# Reading a nanobody interface with arsenate reductase

The starting design is a nanobody modelled against a largely helical surface of a bacterial arsenate reductase.

Target sequence: MPQVQFIHYPKCSTCRNAKKYIESKGFQVQERHIVDEPLNKQELRDLIAKSGLDIRKWFNTSGQKYRELGLKDKIGSMSEDELITLLVSDGMLVKRPVIRYGDRVTVGFKQEAVDQVLQA

Starting nanobody: QGQLVESGGGLVQPGGSLRLSCADAGDPSTIIYMAWYRQAPGKERELVARILIFGLTDYADFVKGRFTISRDNAKSTLYLQMNSLKPEDTAMYYCARRSFIDSTGNVRDYWGQGTRVTVSA

Predicted complex (target, then binder):
């Protein structure tokens, strides 16, 4: 079975829905807990680059930690190194799930984006 | 490994104040954040306050407004100013640091031995 790297928070409903969708397409997920098995700096840089997304799109902007730290008003003025350090500091700041198949990466669950990642 | 040393705990009456200190011999350029945790008897260790890059701070709901976390980079010392102390604040208080440990950006947590705070008449 083809395997998909799936970095998630198991209690998140979006993550559960994305997992069900990926499995329904005949893929097996290789799960990694975003908080308990944190991504290191190099892993994050590699995944962000493969996603083609601006690093700011990688933040869980609807999350409590994002609001409590007041990041909405600060994120636009921070350097890439500072943003990476924040993402490493607390996995709850990372938008989830992170879905990787080969050289393709997406974050969050939009069916069209996931379909693009899963194409061989 | 034993680079974090807490001090400033003690016995205080309700409504009183204490200032906890944490001396940290670690390399400041690698620090991602520093934090105070506490553990009361029979309970799990819990976050009290955290200070991150740019002086960003994160407080547990139960301590917001009463405690202030700060760091003196010149002295490599983390502080927790604790005001309006309540009996439920009685716990062992631990200093913690999360740091990068290599160029890949792997991280490690470091803990002090703790300092005891007792709030009772």
């Amino acid at each position: 079975m083809p395997q998909v790297q799936f970095i998630h928070y198991p209690k998140c409903s979006t993550c559960r829905n994305a997992k069900k969708y990926i499995e329904s397409k005949g893929f097996q997920v290789q799960e990694r807990h975003i908080v308990d098995e944190p991504l290191n700096k190099q892993e994050l840089r590699d995944l962000i680059a493969k996603s083609g997304l601006d690093i700011r799109k990688w933040f869980n902007t609807s999350g409590q930690k994002y609001r409590e730290l007041g990041l909405k008003d600060k994120i636009g003025s921070m350097s890439e190194d500072e943003l990476i350090t924040l993402l490493v500091s607390d996995g709850m700041l990372v938008k989830r799930p992170v879905i990787r198949y080969g050289d393709r990466v997406t974050v969050g669950f939009k069916q069209e984006a996931v379909d693009q990642v899963l194409q061989a | 490994q034993g680079q974090l040393v807490e001090s400033g705990g003690g016995l205080v009456q309700p409504g009183g104040s204490l200032r906890l200190s944490c001396a940290d011999a670690g390399d400041p350029s690698t620090i991602i954040y520093m934090a105070w945790y506490r553990q009361a008897p029979g309970k799990e260790r819990e976050l009290v306050a955290r200070i991150l890059i740019f002086g960003l701070t994160d407080y547990a709901d139960f301590v917001k407004g009463r405690f202030t976390i700060s760091r003196d980079n010149a002295k490599s010392t983390l502080y927790l100013q604790m005001n309006s102390l309540k009996p439920e604040d009685t716990a062992m208080y631990y200093c913690a640091r999360r740091s990068f440990i290599d160029s890949t950006g792997n991280v490690r947590d470091y803990w002090g031995q703790g300092t005891r705070v007792t709030v009772s008449a």

All structures and binding effects here are model predictions, so experiments might show otherwise. Residues are numbered sequentially along each chain, not by an antibody scheme.

In the binder's CDR1, Ile32 rests against target Thr85 and Ser89, and Tyr33 also meets that serine. In CDR2, Ile53, Phe54 and Leu56 cover a patch formed by target Lys74, Met78, Glu82, Thr85 and Leu86, while binder Arg50 and Asp58 form salt bridges with target Asp90 and Lys65, respectively. In CDR3, Phe100 lies against target Lys41, Thr85 and Val88, and binder Thr104, Gly105 and Asn106 hydrogen-bond along target Asn40 to Gln42.

Each design is compared with its parent sequence, the best one so far.

## 1. D58E/G105S

After D58E/G105S, the binder is predicted to bind far more loosely. Binder Asp58 pairs with target Lys65 near the like-charged Glu68, and Gly105 shares a backbone hydrogen bond with target Lys41. A longer acid could upset that charge balance, or serine could strain the loop, but the variant has no reliable pose to check.

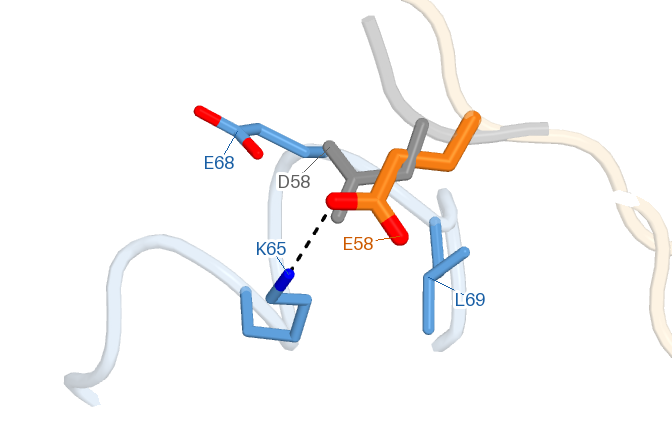
D58E beside target Lys65, Glu68 and Leu69, with the old side chain gray, the new one orange and target residues blue. Each close-up shows one of several predicted models, with close polar atoms joined by dashes; the description keeps to bonds found in a majority of the models.

## 2. L56K

The computed affinity of L56K comes out far behind the parent's. Binder Leu56 sits against target Lys74 and Leu86. The variant cannot be placed with confidence, but lysine would plausibly bring repulsion from Lys74 and a charge into a nonpolar contact.

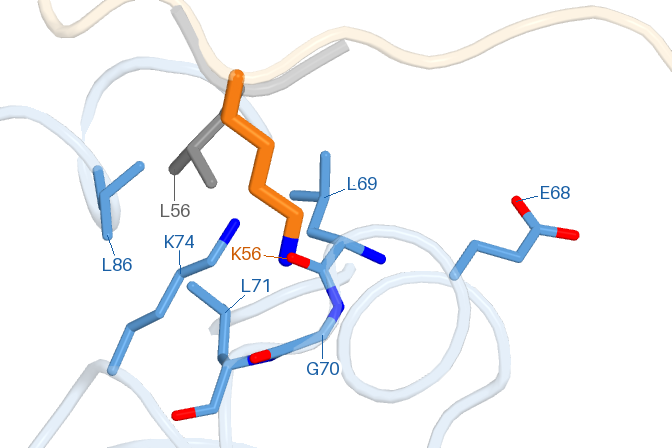
L56K laid onto the parent's pose, near target Leu69, Leu71, Lys74 and Leu86.

## 3. I32H/G105S

The predicted outcome of I32H/G105S is a large loss of engagement. Polar histidine replaces the isoleucine touching target Thr85 and Ser89, and no dependable pose results. G105S is shared with design 1, which casts suspicion on it without isolating its effect.

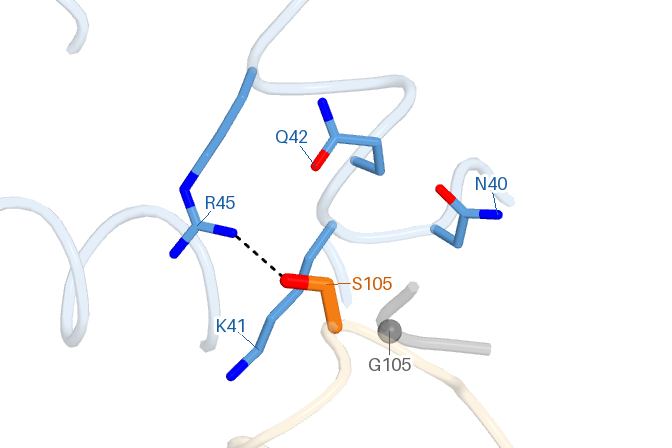
G105S with target Asn40, Lys41, Gln42 and Arg45.

## 4. G105E

With G105E alone, binding is expected to be much weaker. The complex is too uncertain to show whether the backbone bond to target Lys41 survives. Glycine fits tight spaces and adopts backbone angles that other residues resist, and either property may be needed here.

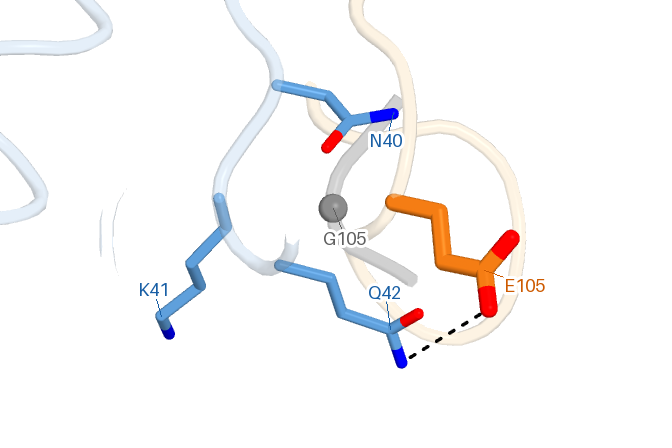
G105E with target Asn40, Lys41 and Gln42.

## 5. Y33T/L56W

In modelled affinity, Y33T/L56W falls behind the parent sequence. Binder Trp56 keeps target Lys74 and Leu86 and adds Leu71 and Met78, while binder Leu52 gains target Leu69. The short Thr33, however, hardly reaches target Ser89. Losing the tyrosine's packing may outweigh the gains, or tryptophan may fit awkwardly. More contact does not guarantee a better design.

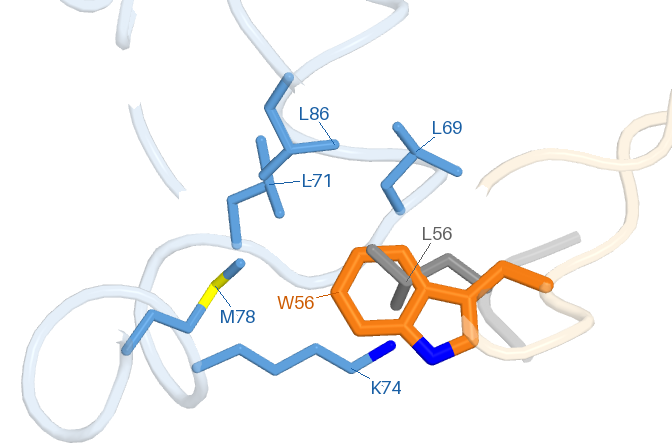
L56W among target Leu69, Leu71, Lys74, Met78 and Leu86.

## 6. R50Y

For R50Y, the prediction is a large loss of engagement. Binder Arg50 pairs with target Asp90, despite the nearby positive charge of target Lys65. Neutral tyrosine cannot make that salt bridge, which may be why no convincing complex emerges.

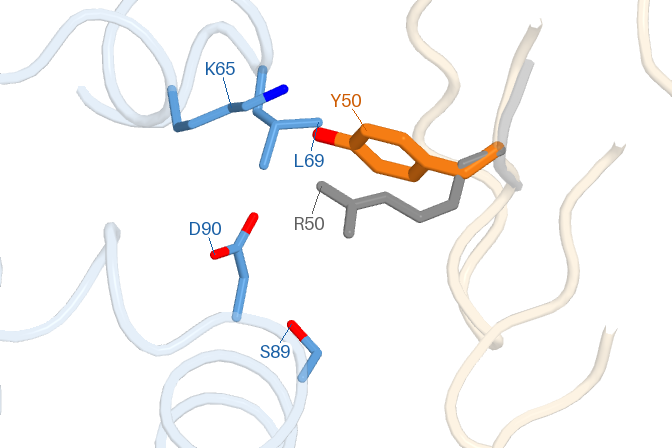
R50Y laid onto the parent's pose, near target Lys65, Leu69, Ser89 and Asp90.

## 7. R50L

After R50L, the nanobody is predicted to bind far more loosely. Its placement is again uncertain. Leucine is smaller than tyrosine, so the missing charge opposite target Asp90 looks a better explanation than ring bulk.

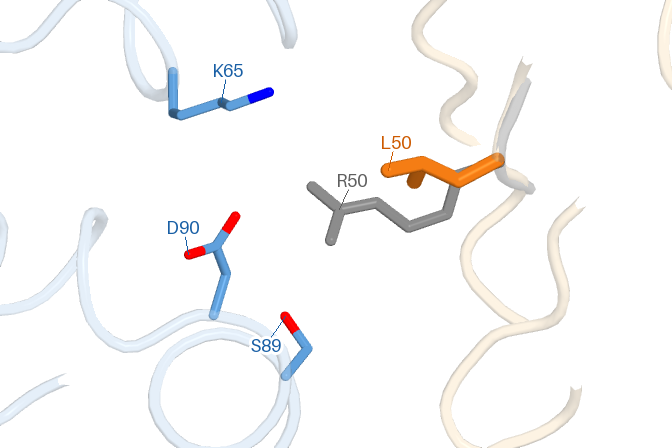
R50L laid onto the parent's pose, near target Lys65, Ser89 and Asp90.

## 8. T57I

The computed affinity of T57I comes out ahead, and this design becomes the parent sequence. Both side chains only graze target Glu68 and Leu69, so direct contact does not explain the gain. Elsewhere, binder Phe54, Leu56 and Thr104 pick up target Thr85, Leu71 and Asn40, respectively, suggesting that the binder settles a little differently.

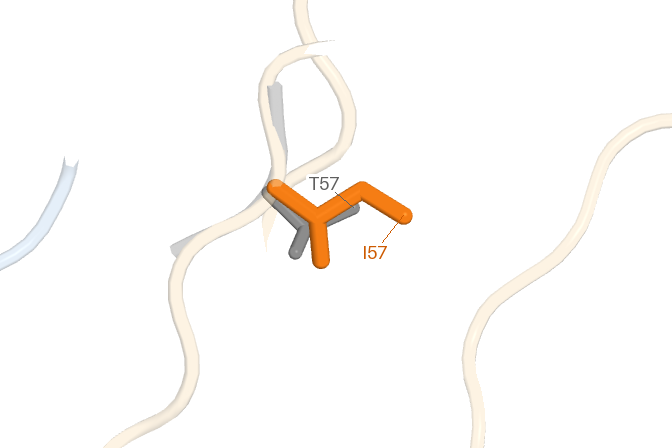
T57I, with no target residue close enough to be drawn.

## 9. I53L/T104V

The predicted outcome of I53L/T104V is an improvement, and both substitutions are carried forward. Binder Leu53 largely gives up the isoleucine's contact with target Thr85. Val104 stops packing against target Asn40 but still lies against Gln42 and keeps the backbone bonds to Lys41 and Gln42. Valine resembles threonine in shape, and backbone bonds need no side-chain hydroxyl. That suggests why the change is tolerated, but leaves the gain unexplained.

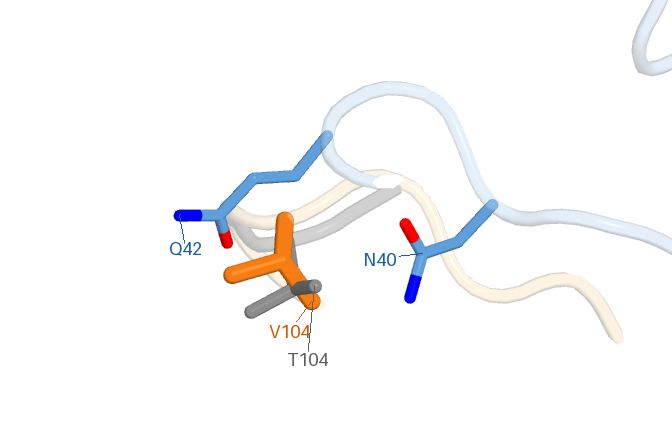
T104V with target Asn40 and Gln42.

## 10. R50G

With R50G, binding is expected to be much weaker. Removing the side chain leaves target Asp90 without its partner and the complex without a trustworthy pose. Aromatic, aliphatic and minimal replacements all fare poorly, pointing to the salt bridge as their shared loss.

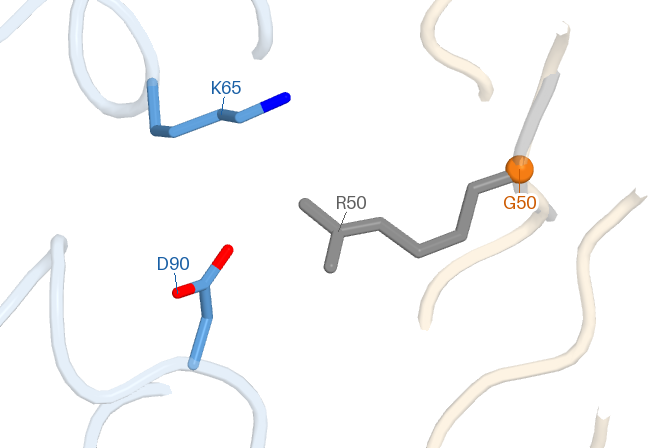
R50G laid onto the parent's pose, near target Lys65 and Asp90.

## 11. Y33H/F100W

In modelled affinity, Y33H/F100W trails far behind its parent. Histidine may cover target Ser89 less well than tyrosine, or tryptophan may be too bulky where binder Phe100 meets target Lys41 and Thr85. With paired substitutions and an uncertain structure, neither can be singled out.

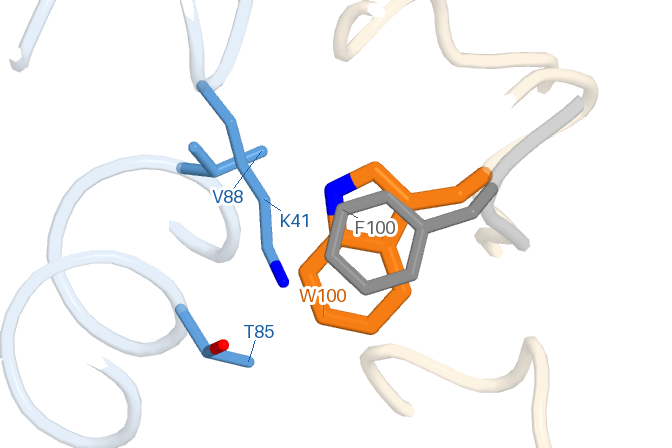
F100W laid onto the parent's pose, near target Lys41, Thr85 and Val88.

## 12. I32L/F100Y

For I32L/F100Y, the prediction is improved engagement, and both join the parent sequence. Binder Ile32 rests on target Ser89, whereas Leu32 only brushes that region. Tyr100 keeps target Lys41 and trades Thr85 for Val88. A ring with a polar tip may suit this partly charged, partly nonpolar site, though either substitution could supply the gain.

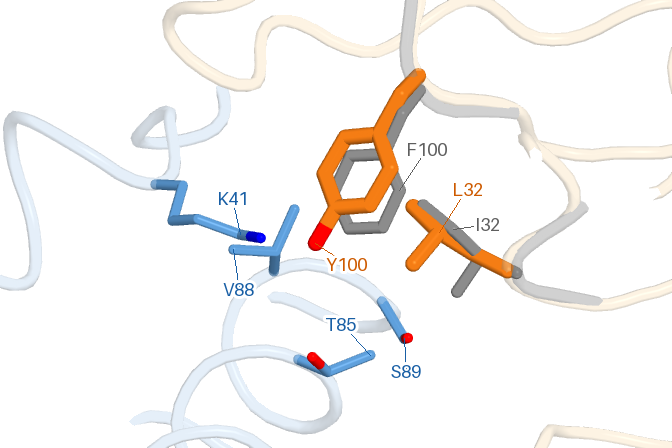
F100Y and I32L with target Lys41, Thr85, Val88 and Ser89.

## 13. N106R

After N106R, the binder is predicted to bind about as before, so the parent sequence stays. Arginine loses the asparagine's hydrogen bond to target Asn40 but still packs against it. That bond therefore seems dispensable, perhaps because water can satisfy the same groups.

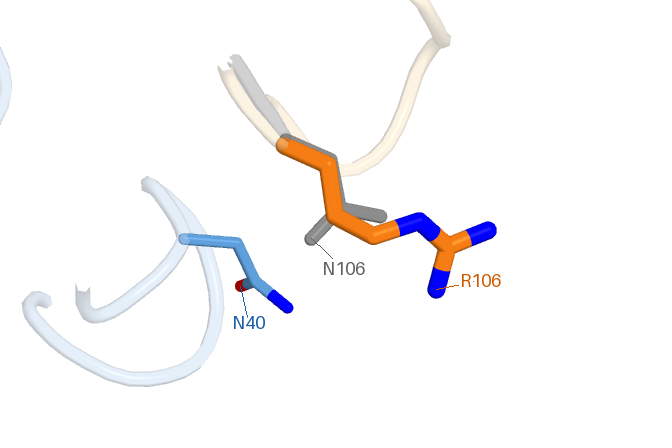
N106R beside target Asn40.

## 14. G105K/N106Y

The computed affinity of G105K/N106Y comes out far behind. Both substitutions alter residues hydrogen-bonded to target Asn40 or Lys41, and no credible pose remains. Tyrosine may contribute, but the result matches every earlier replacement of binder Gly105.

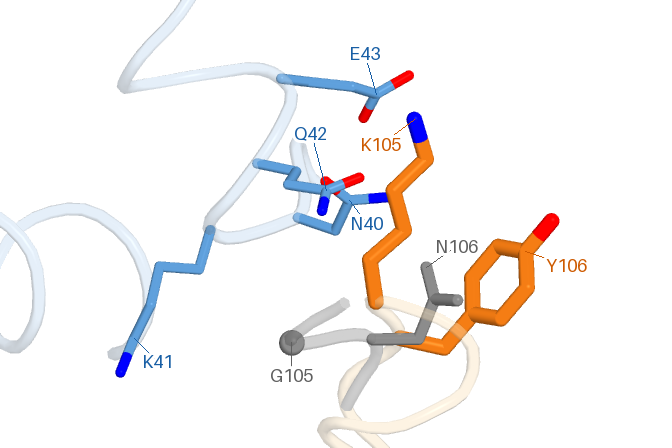
G105K and N106Y laid onto the parent's pose, near target Asn40, Lys41, Gln42 and Glu43.

## 15. Y100F/V104T

The predicted outcome of Y100F/V104T is a loss. Binder Phe100 contacts target Thr85 in place of Lys41, while Thr104 regains target Asn40 and keeps its backbone bonds. Since binder Leu32 and Leu53 remain, this reversal suggests that Tyr100, Val104 or both contribute to the earlier gains.

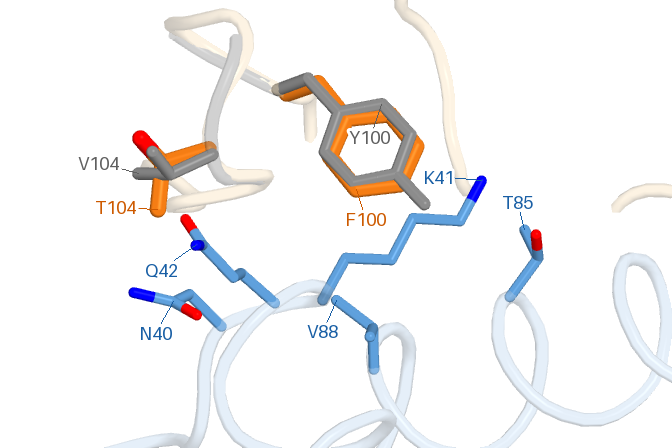
V104T and Y100F with target Asn40, Lys41, Gln42, Thr85 and Val88.

## 16. R98M

With R98M, binding is expected to be far weaker. Methionine still touches target Ser89 but cannot donate arginine's hydrogen bond to its backbone. Binder Leu32 gains target Thr85 and Val88, while binder Leu52 and Phe54 lose target Leu69 and Leu86, respectively. The arginine may thus help seat the wider interface.

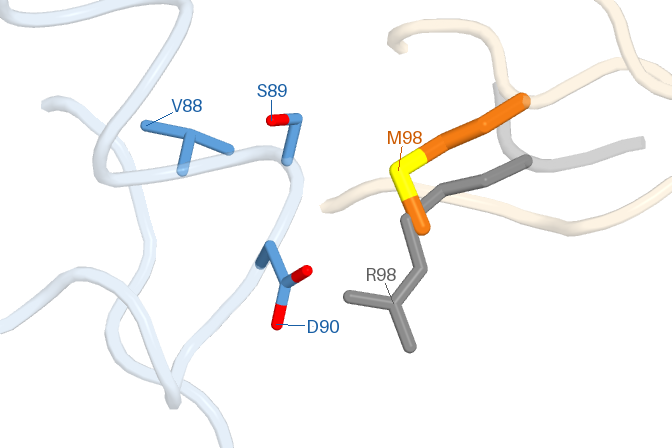
R98M with target Val88, Ser89 and Asp90.

## The best design and what the target favors

Design 12 ranks best. It carries I32L/I53L/T57I/F100Y/T104V, has a confidently modelled interface and is predicted to bind far better than the start.

Final sequence: QGQLVESGGGLVQPGGSLRLSCADAGDPSTILYMAWYRQAPGKERELVARILLFGLIDYADFVKGRFTISRDNAKSTLYLQMNSLKPEDTAMYYCARRSYIDSVGNVRDYWGQGTRVTVSA

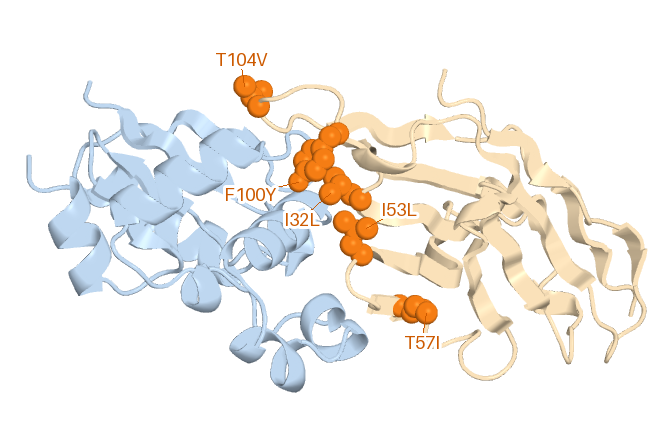
The final complex, with the target pale blue, the binder pale orange and side chains that differ from the start as orange spheres.

The predictions favor arginine at binder position 50, paired with target Asp90, and at 98, bonded to the backbone of target Ser89. In CDR3 they favor Gly105 against the backbone of target Lys41, together with aromatic Tyr100 and compact Val104. Position 106 accepts asparagine or arginine.

In CDR2, the favored design lays hydrophobic Leu52, Phe54 and Leu56 over target Leu69, Leu71, Met78 and Leu86, with binder Ile57 apparently helping indirectly. It also keeps Tyr33 and Asp58, although their replacements, like tryptophan at 56 or 100, lose only in paired changes. The clearest things to avoid, by these predictions, are a neutral residue at 50, methionine at 98, lysine at 56 and a side chain at 105.